Substitutions in a minibinder against a tunicamycin resistance protein

The target, tunicamycin resistance protein from Hyphomicrobiales: MFVLINGSFGIGKTTLAKRLAADMPGAVISDPEDVGYVLQRTPAFLLSMKRKPADYQDMALWRRLIVMQAVLKHRSALIEIVPMAFTDRTYFAALETKLAQTAPVLKLCLIAPLATVRERLEARAASEKRPLGEFEIMRSAQCVAAHADPIFGRPVDAMQAPDVLAATVRAMIDAEAFRPAAP

The starting binder, 73 residues in three helices: QIRLTAAQRRFRRLVRRVLETDDPNDPDLQRTAERLLRLLAGMAERFGPTSGEVTEAEIAAWDRALRRLHRRQ

Predicted structure:
């Protein structure tokens, strides 16, 4: 089963994914940002591009490689956790459709008020001793606005304490894993 | 256009195959994508972020790294 966890930058989706994987024997994490990291370090001419897009979600190669990374990791795991920050309905629906060819997909979306997300982003930037970036500000606002649409996943209150949030999401995963197949 | 080395052409063929094949369960696509992801990770260990404009010295450095990574299979 793929567990897709949408959420804004700074909402805590990566911390949640790590807690879930630590508590679930044999669970793995597939992080689309790992693919973004390596593509950022690859020159555009090697990718047959004149220029890389500013947002990796606009890059067809990134969209395909995140599917392939997830599929390859799923060969050795029953539960695979995929944290993400999609705001485009078409890109997200295409991802879900392709992953569903391999295993069942559970879609979750962490939600919190923009002010809460902004405070968390500011706290993280302060702890890393850096200014809050313009990209983080813009994308967090876009994520919070887009994630009001349940197409991005079942809403999960990210204002809960981290251990309560992890327990809530774990219960949702367990319930889905034991759910009878739909007709 | 840019004159590419054999190692660079080989890398670009992997990229093209990933972009051309749409079935994530195709065994050839899985092997191609796995190899491409490993090459990308190896490149990322050696080089920092790029703006998309590069010098000839950087191009030569990437060619040397690709030759090494291709031989490691």

The site is largely helical. On one side, the target's V38, T42, P43, F45 and L46 meet parts of all three binder helices. On the other, target L61, L65, M68 and L72 form a hydrophobic surface, bordered by R64 and K98. All structures and binding effects described here are computed, not measured. Each design is compared with its parent, the best design up to that point.

1. With M to L at position 43 and T to V at position 50, the binder is predicted to outperform its parent, the starting design. Position 43 only grazes target L46 either way. In the binder's loop, V50 keeps the backbone hydrogen bond to target Q40, still reaches K52, and adds packing against R41 and P43. Replacing a hydroxyl with a methyl plausibly suits that surface, though neither substitution is tested alone. Both carry forward.

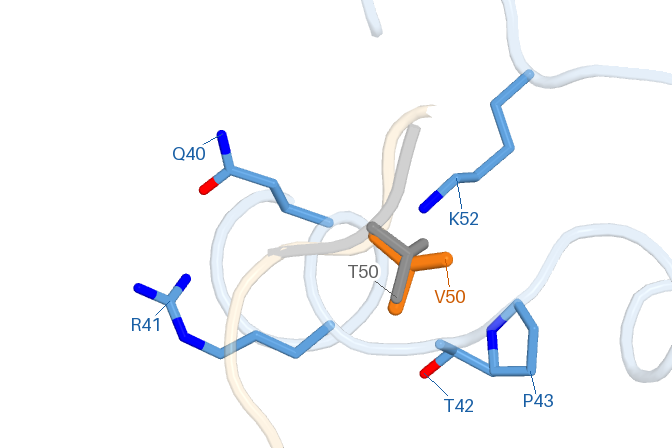
T to V at position 50 near target Q40, R41, P43 and K52, with the old side chain gray, the new one orange and target residues blue. Throughout, dashed lines are the polar contacts of just the one model drawn; a bond that most other predictions lack is treated as absent in the text.

2. The computed outcome of L to V at position 37 and W to L at position 62 is a large loss of binding. In helix 2, the shorter valine hardly reaches target L65 and Q69, which leucine packed against. In helix 3, L62 keeps target P43 but trades L46 for F45. Both side chains shrink, so poorer filling of the interface is a likely cause. The parent stays.

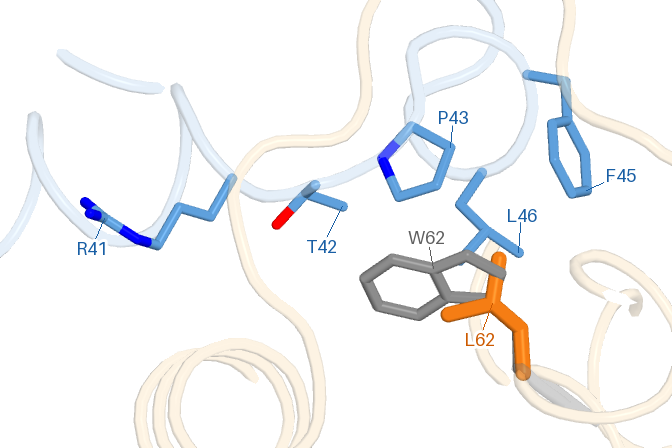
W to L at position 62, with target P43, F45 and L46.

3. In terms of predicted binding, L to M at positions 4 and 37 leaves the binder on par with the parent. Binder M4 lets go of target F45, M37 keeps Q69 but not L65, and binder L66 slips off target L46. These contacts appear dispensable here, but the methionines bring no advantage and are not kept.

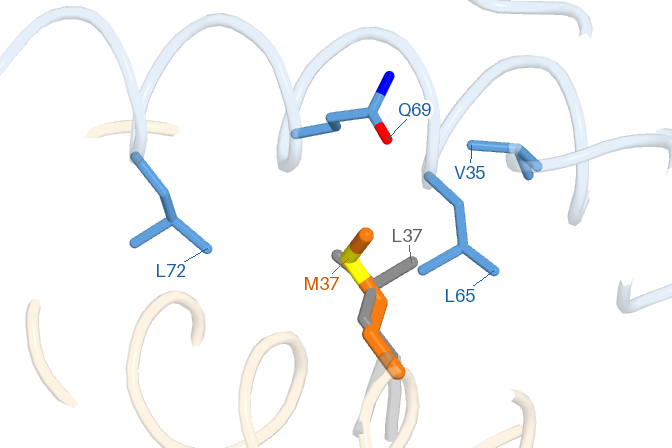
L to M at position 37, with target L65, Q69 and L72.

4. Introduced together, F to Y at position 11 and L to Y at position 19 give a lower predicted affinity. Both sit in helix 1. Y11 holds target L46 but loses T42, perhaps because its hydroxyl fits poorly in a nonpolar spot. Y19 retains target A60 and L61, packs against R64 and hydrogen bonds to the L61 backbone, while binder V18 loses L61. The new contacts do not rescue the pair.

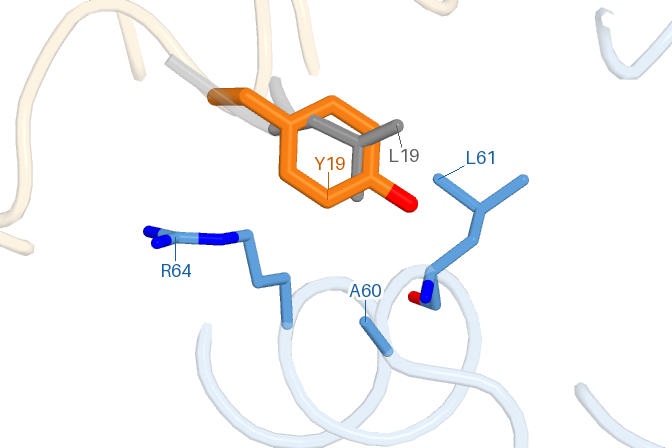
L to Y at position 19, with target A60, L61 and R64.

5. Following R to M at position 12 and L to M at position 37, the modelled complex is about as stable as the parent's. Binder R12 hydrogen bonded to target S48 and the F45 backbone; methionine keeps only the packing on L46. M37 again holds Q69 alone. The arginine's hydrogen bonds seem to add little, possibly because water can satisfy the same groups. The parent is retained.

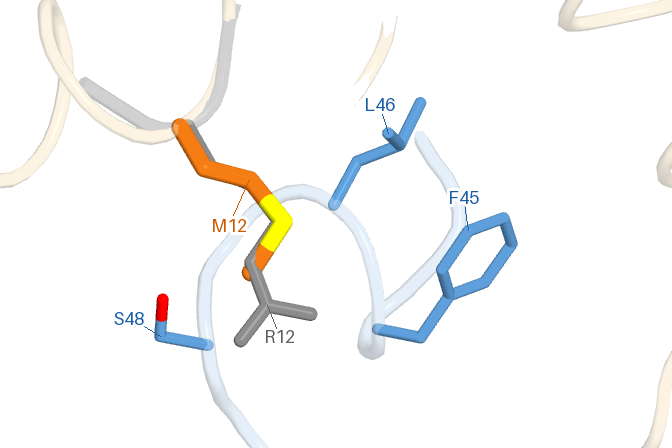
R to M at position 12, with target F45, L46 and S48.

6. N to Y at position 25 and P to D at position 49 seem to diminish predicted affinity sharply. Y25, in the loop after helix 1, packs on target V71, Q101 and T102, but binder T21 and D22 lose backbone hydrogen bonds to target R64 and K98. D49 abandons the proline's packing on target Q40 and R41. Either a displaced first loop or the loss of a rigid proline in the second could be responsible.

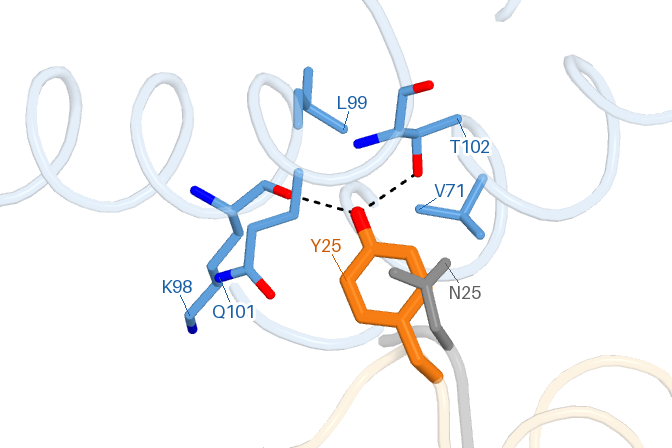
N to Y at position 25, with target V71, K98, Q101 and T102.

7. With Q to S at position 8 and A to K at position 44, the binder is predicted to underperform the parent. Glutamine in helix 1 lay against target F45 and L46, whereas serine scarcely reaches L46. K44, in helix 2, keeps target Y37 and V38 but loses R41, where a long, positive side chain may be unwelcome. Nearby, binder L40 loses target T42.

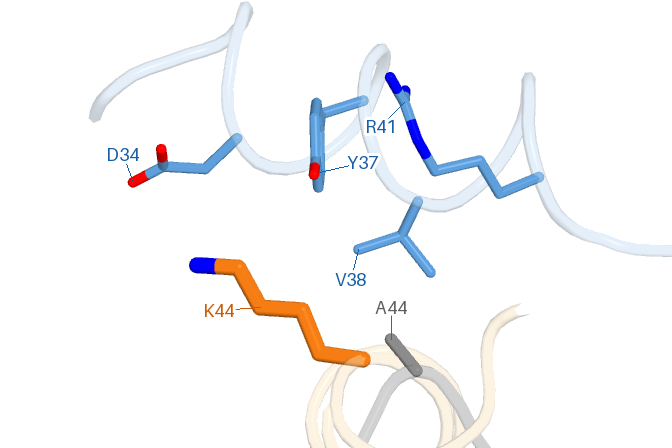
A to K at position 44, with target Y37, V38 and R41.

8. The computed outcome of R to N at position 12 and D to E at position 22 is no real change in binding. N12 still hydrogen bonds to target S48 and now uses the backbone of L46 instead of F45. E22 preserves the salt bridges to target R64 and K98, so either acid appears to serve. Neither substitution is adopted.

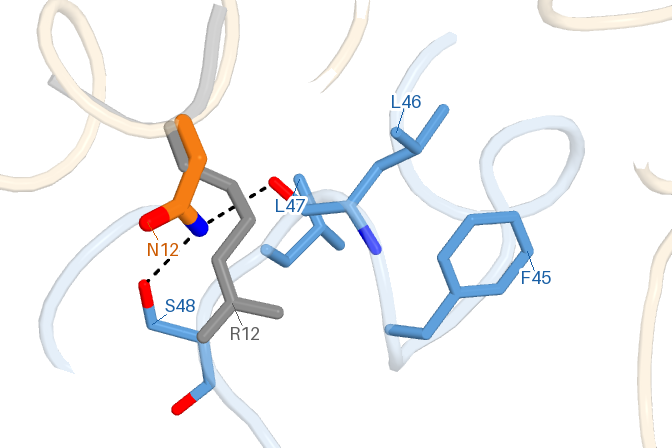
R to N at position 12, with target F45, L46 and S48.

9. In terms of predicted binding, Q to M at position 8, L to F at position 37 and W to Y at position 62 make the binder superior to the parent. M8 covers target F45 and L46 as glutamine did, with a less polar side chain. F37 extends from target L65 and Q69 to M68 and L72, while Y62 adds F45 to the tryptophan's P43 and L46. Broader hydrophobic coverage probably outweighs a few contacts lost elsewhere, though the credit cannot be divided. This becomes the parent.

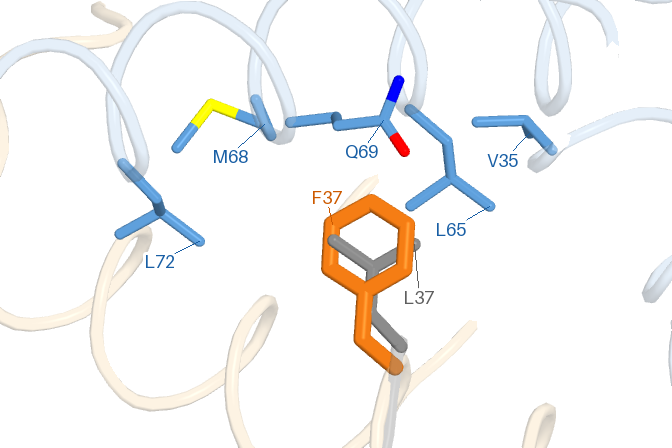
L to F at position 37, with target L65, M68, Q69 and L72.

10. Introduced into helix 2, A to K at position 33 and E to A at position 34 compromise the predicted affinity. K33 touches target L65 as well as M68, but brings a charge onto a hydrophobic surface. A34 gives up the glutamate's packing on target L72 and its salt bridge to R75. Both shift the binder toward positive charge near target arginines, which may contribute.

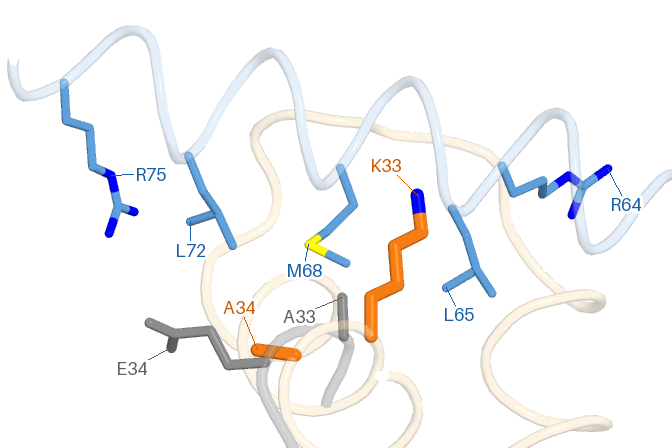
A to K at position 33 and E to A at position 34, with target L65, M68, L72 and R75.

11. Following L to Q at position 4, L to M at position 40 and L to R at position 66, the modelled complex is less stable. Q4 and R66 make no lasting contact where the leucines met target F45 and L46. M40 keeps target V38 but loses L39 and T42. Since design 3 tolerated losing the contacts at 4 and 66, the cost may lie in the added polarity or the poorer fit at 40.

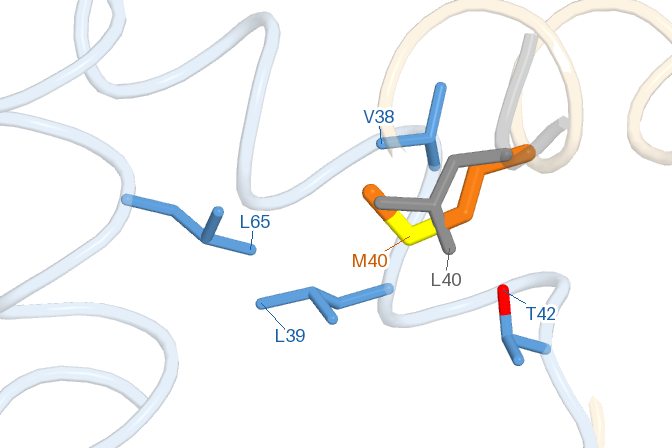
L to M at position 40, with target V38, L39 and T42.

12. L to R at position 4, A to L at position 44 and L to M at position 66 seem to diminish predicted affinity greatly. Binder R4 and M66 leave target F45 and L46, and binder I2 loses F45 too. L44 touches target Y37 in place of V38 and R41. Together with the earlier lysine, this suggests that position 44 has little room.

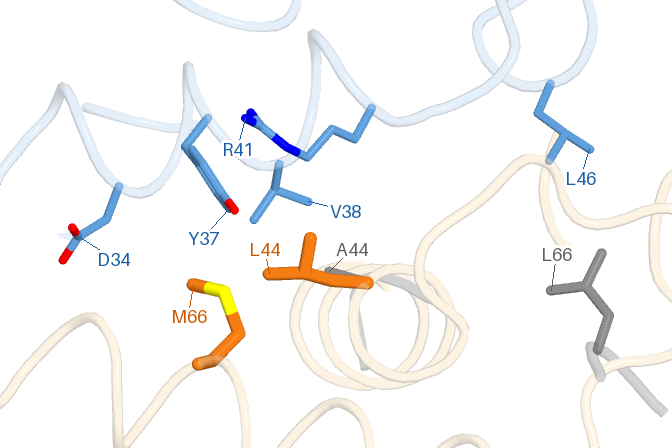
A to L at position 44 and L to M at position 66, with target Y37, V38, R41 and L46.

13. With Y to K at position 62 and L to G at position 66, the binder is predicted to underperform the parent by a wide margin. Neither new residue holds the target, so both positions lose their packing on the patch formed by target P43, F45 and L46. Glycine may also loosen helix 3.

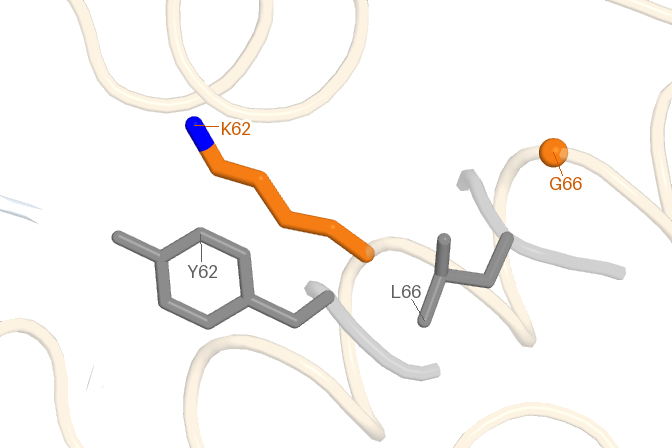
Y to K at position 62 and L to G at position 66, with the old binder laid onto the new pose and no target residue near enough to draw.

14. The computed outcome of P to Y at position 24 and L to M at position 29 is essentially unchanged binding. Y24 keeps target V67, adds M68 and K98, and hydrogen bonds to R64. However, M29 only brushes target M68, and binder D22 loses its bonds to target K98. Gains and losses may cancel, and the parent stays.

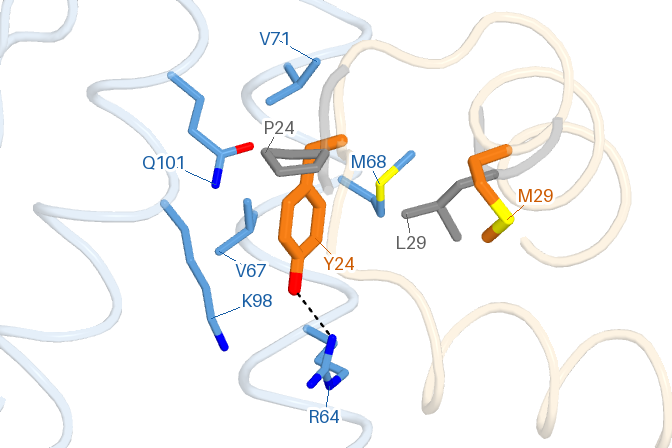
P to Y at position 24 and L to M at position 29, with target R64, V67, M68 and K98.

15. In terms of predicted binding, F to L at position 11 and Y to D at position 62 make the binder far inferior to the parent. L11 keeps target L46 but, like the earlier tyrosine, loses T42. D62 loses target P43, F45 and L46 altogether. A short, charged side chain is presumably a poor replacement for a ring on this nonpolar patch.

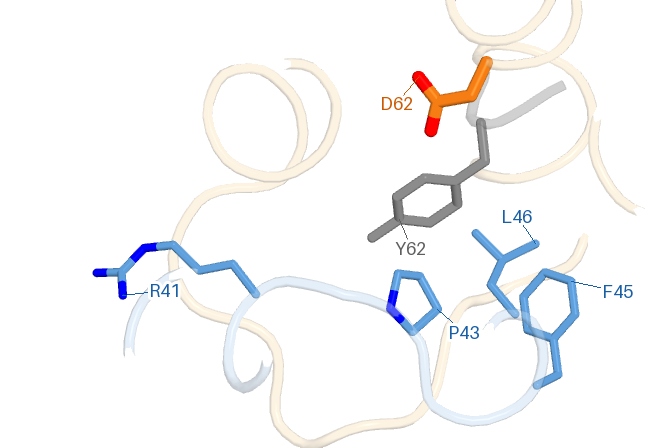
Y to D at position 62, with target P43, F45 and L46.

16. Introduced into helix 3, Y to T at position 62 and L to M at position 66 give a reduced predicted affinity. T62 still packs on target F45 and L46 but misses P43, and M66 barely meets L46. The loss is milder than with lysine or aspartate at 62, consistent with partial coverage of the patch, although the accompanying substitutions differ.

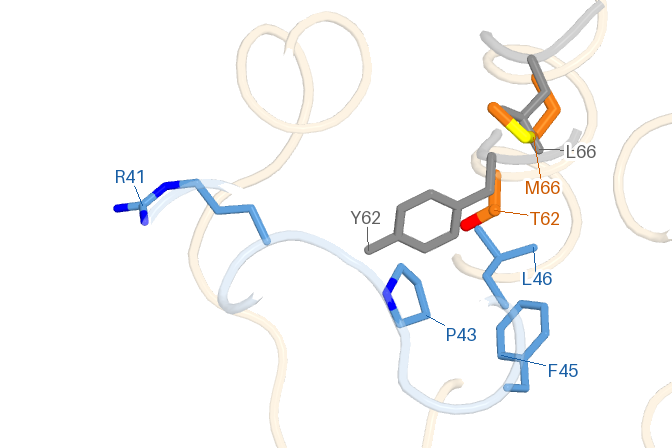
Y to T at position 62 and L to M at position 66, with target P43, F45 and L46.

The best overall is design 9, which carries M8, F37, L43, V50 and Y62. Its interface is modelled with confidence, and it is predicted to bind far better than the starting design.

Final sequence: QIRLTAAMRRFRRLVRRVLETDDPNDPDLQRTAERLFRLLAGLAERFGPVSGEVTEAEIAAYDRALRRLHRRQ

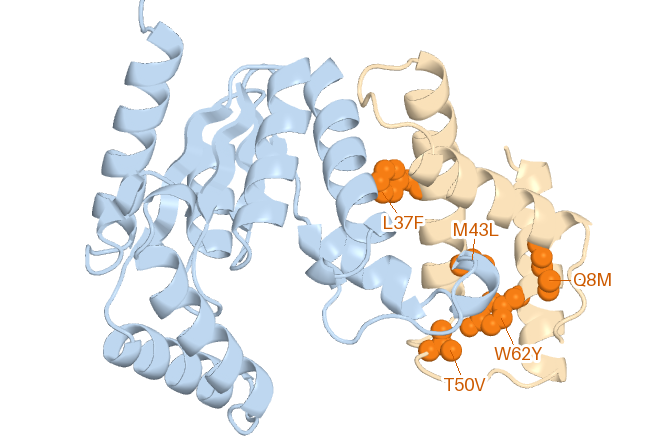
The final complex, with the target pale blue, the binder pale orange and side chains that differ from the start as orange spheres.

For this target, the predictions favor hydrophobic coverage of two surfaces. Target P43, F45 and L46 are best served by an aromatic residue at binder position 62, supported by M8, F11, V50 and L66. Target L65, M68 and L72 suit phenylalanine at binder position 37. Between these surfaces, the favored binders keep L40 and a small residue at 44. At the edges they keep acids at 22 and 34, facing target R64, K98 and R75, while position 12 tolerates quite different side chains.

The predictions disfavor smaller or charged residues at binder position 62, bulk at 44, lysine at 33 paired with loss of the acid at 34, and replacing loop residues N25 and P49 together with tyrosine and aspartate. Because every design changes several positions at once, these preferences are inferences from combinations.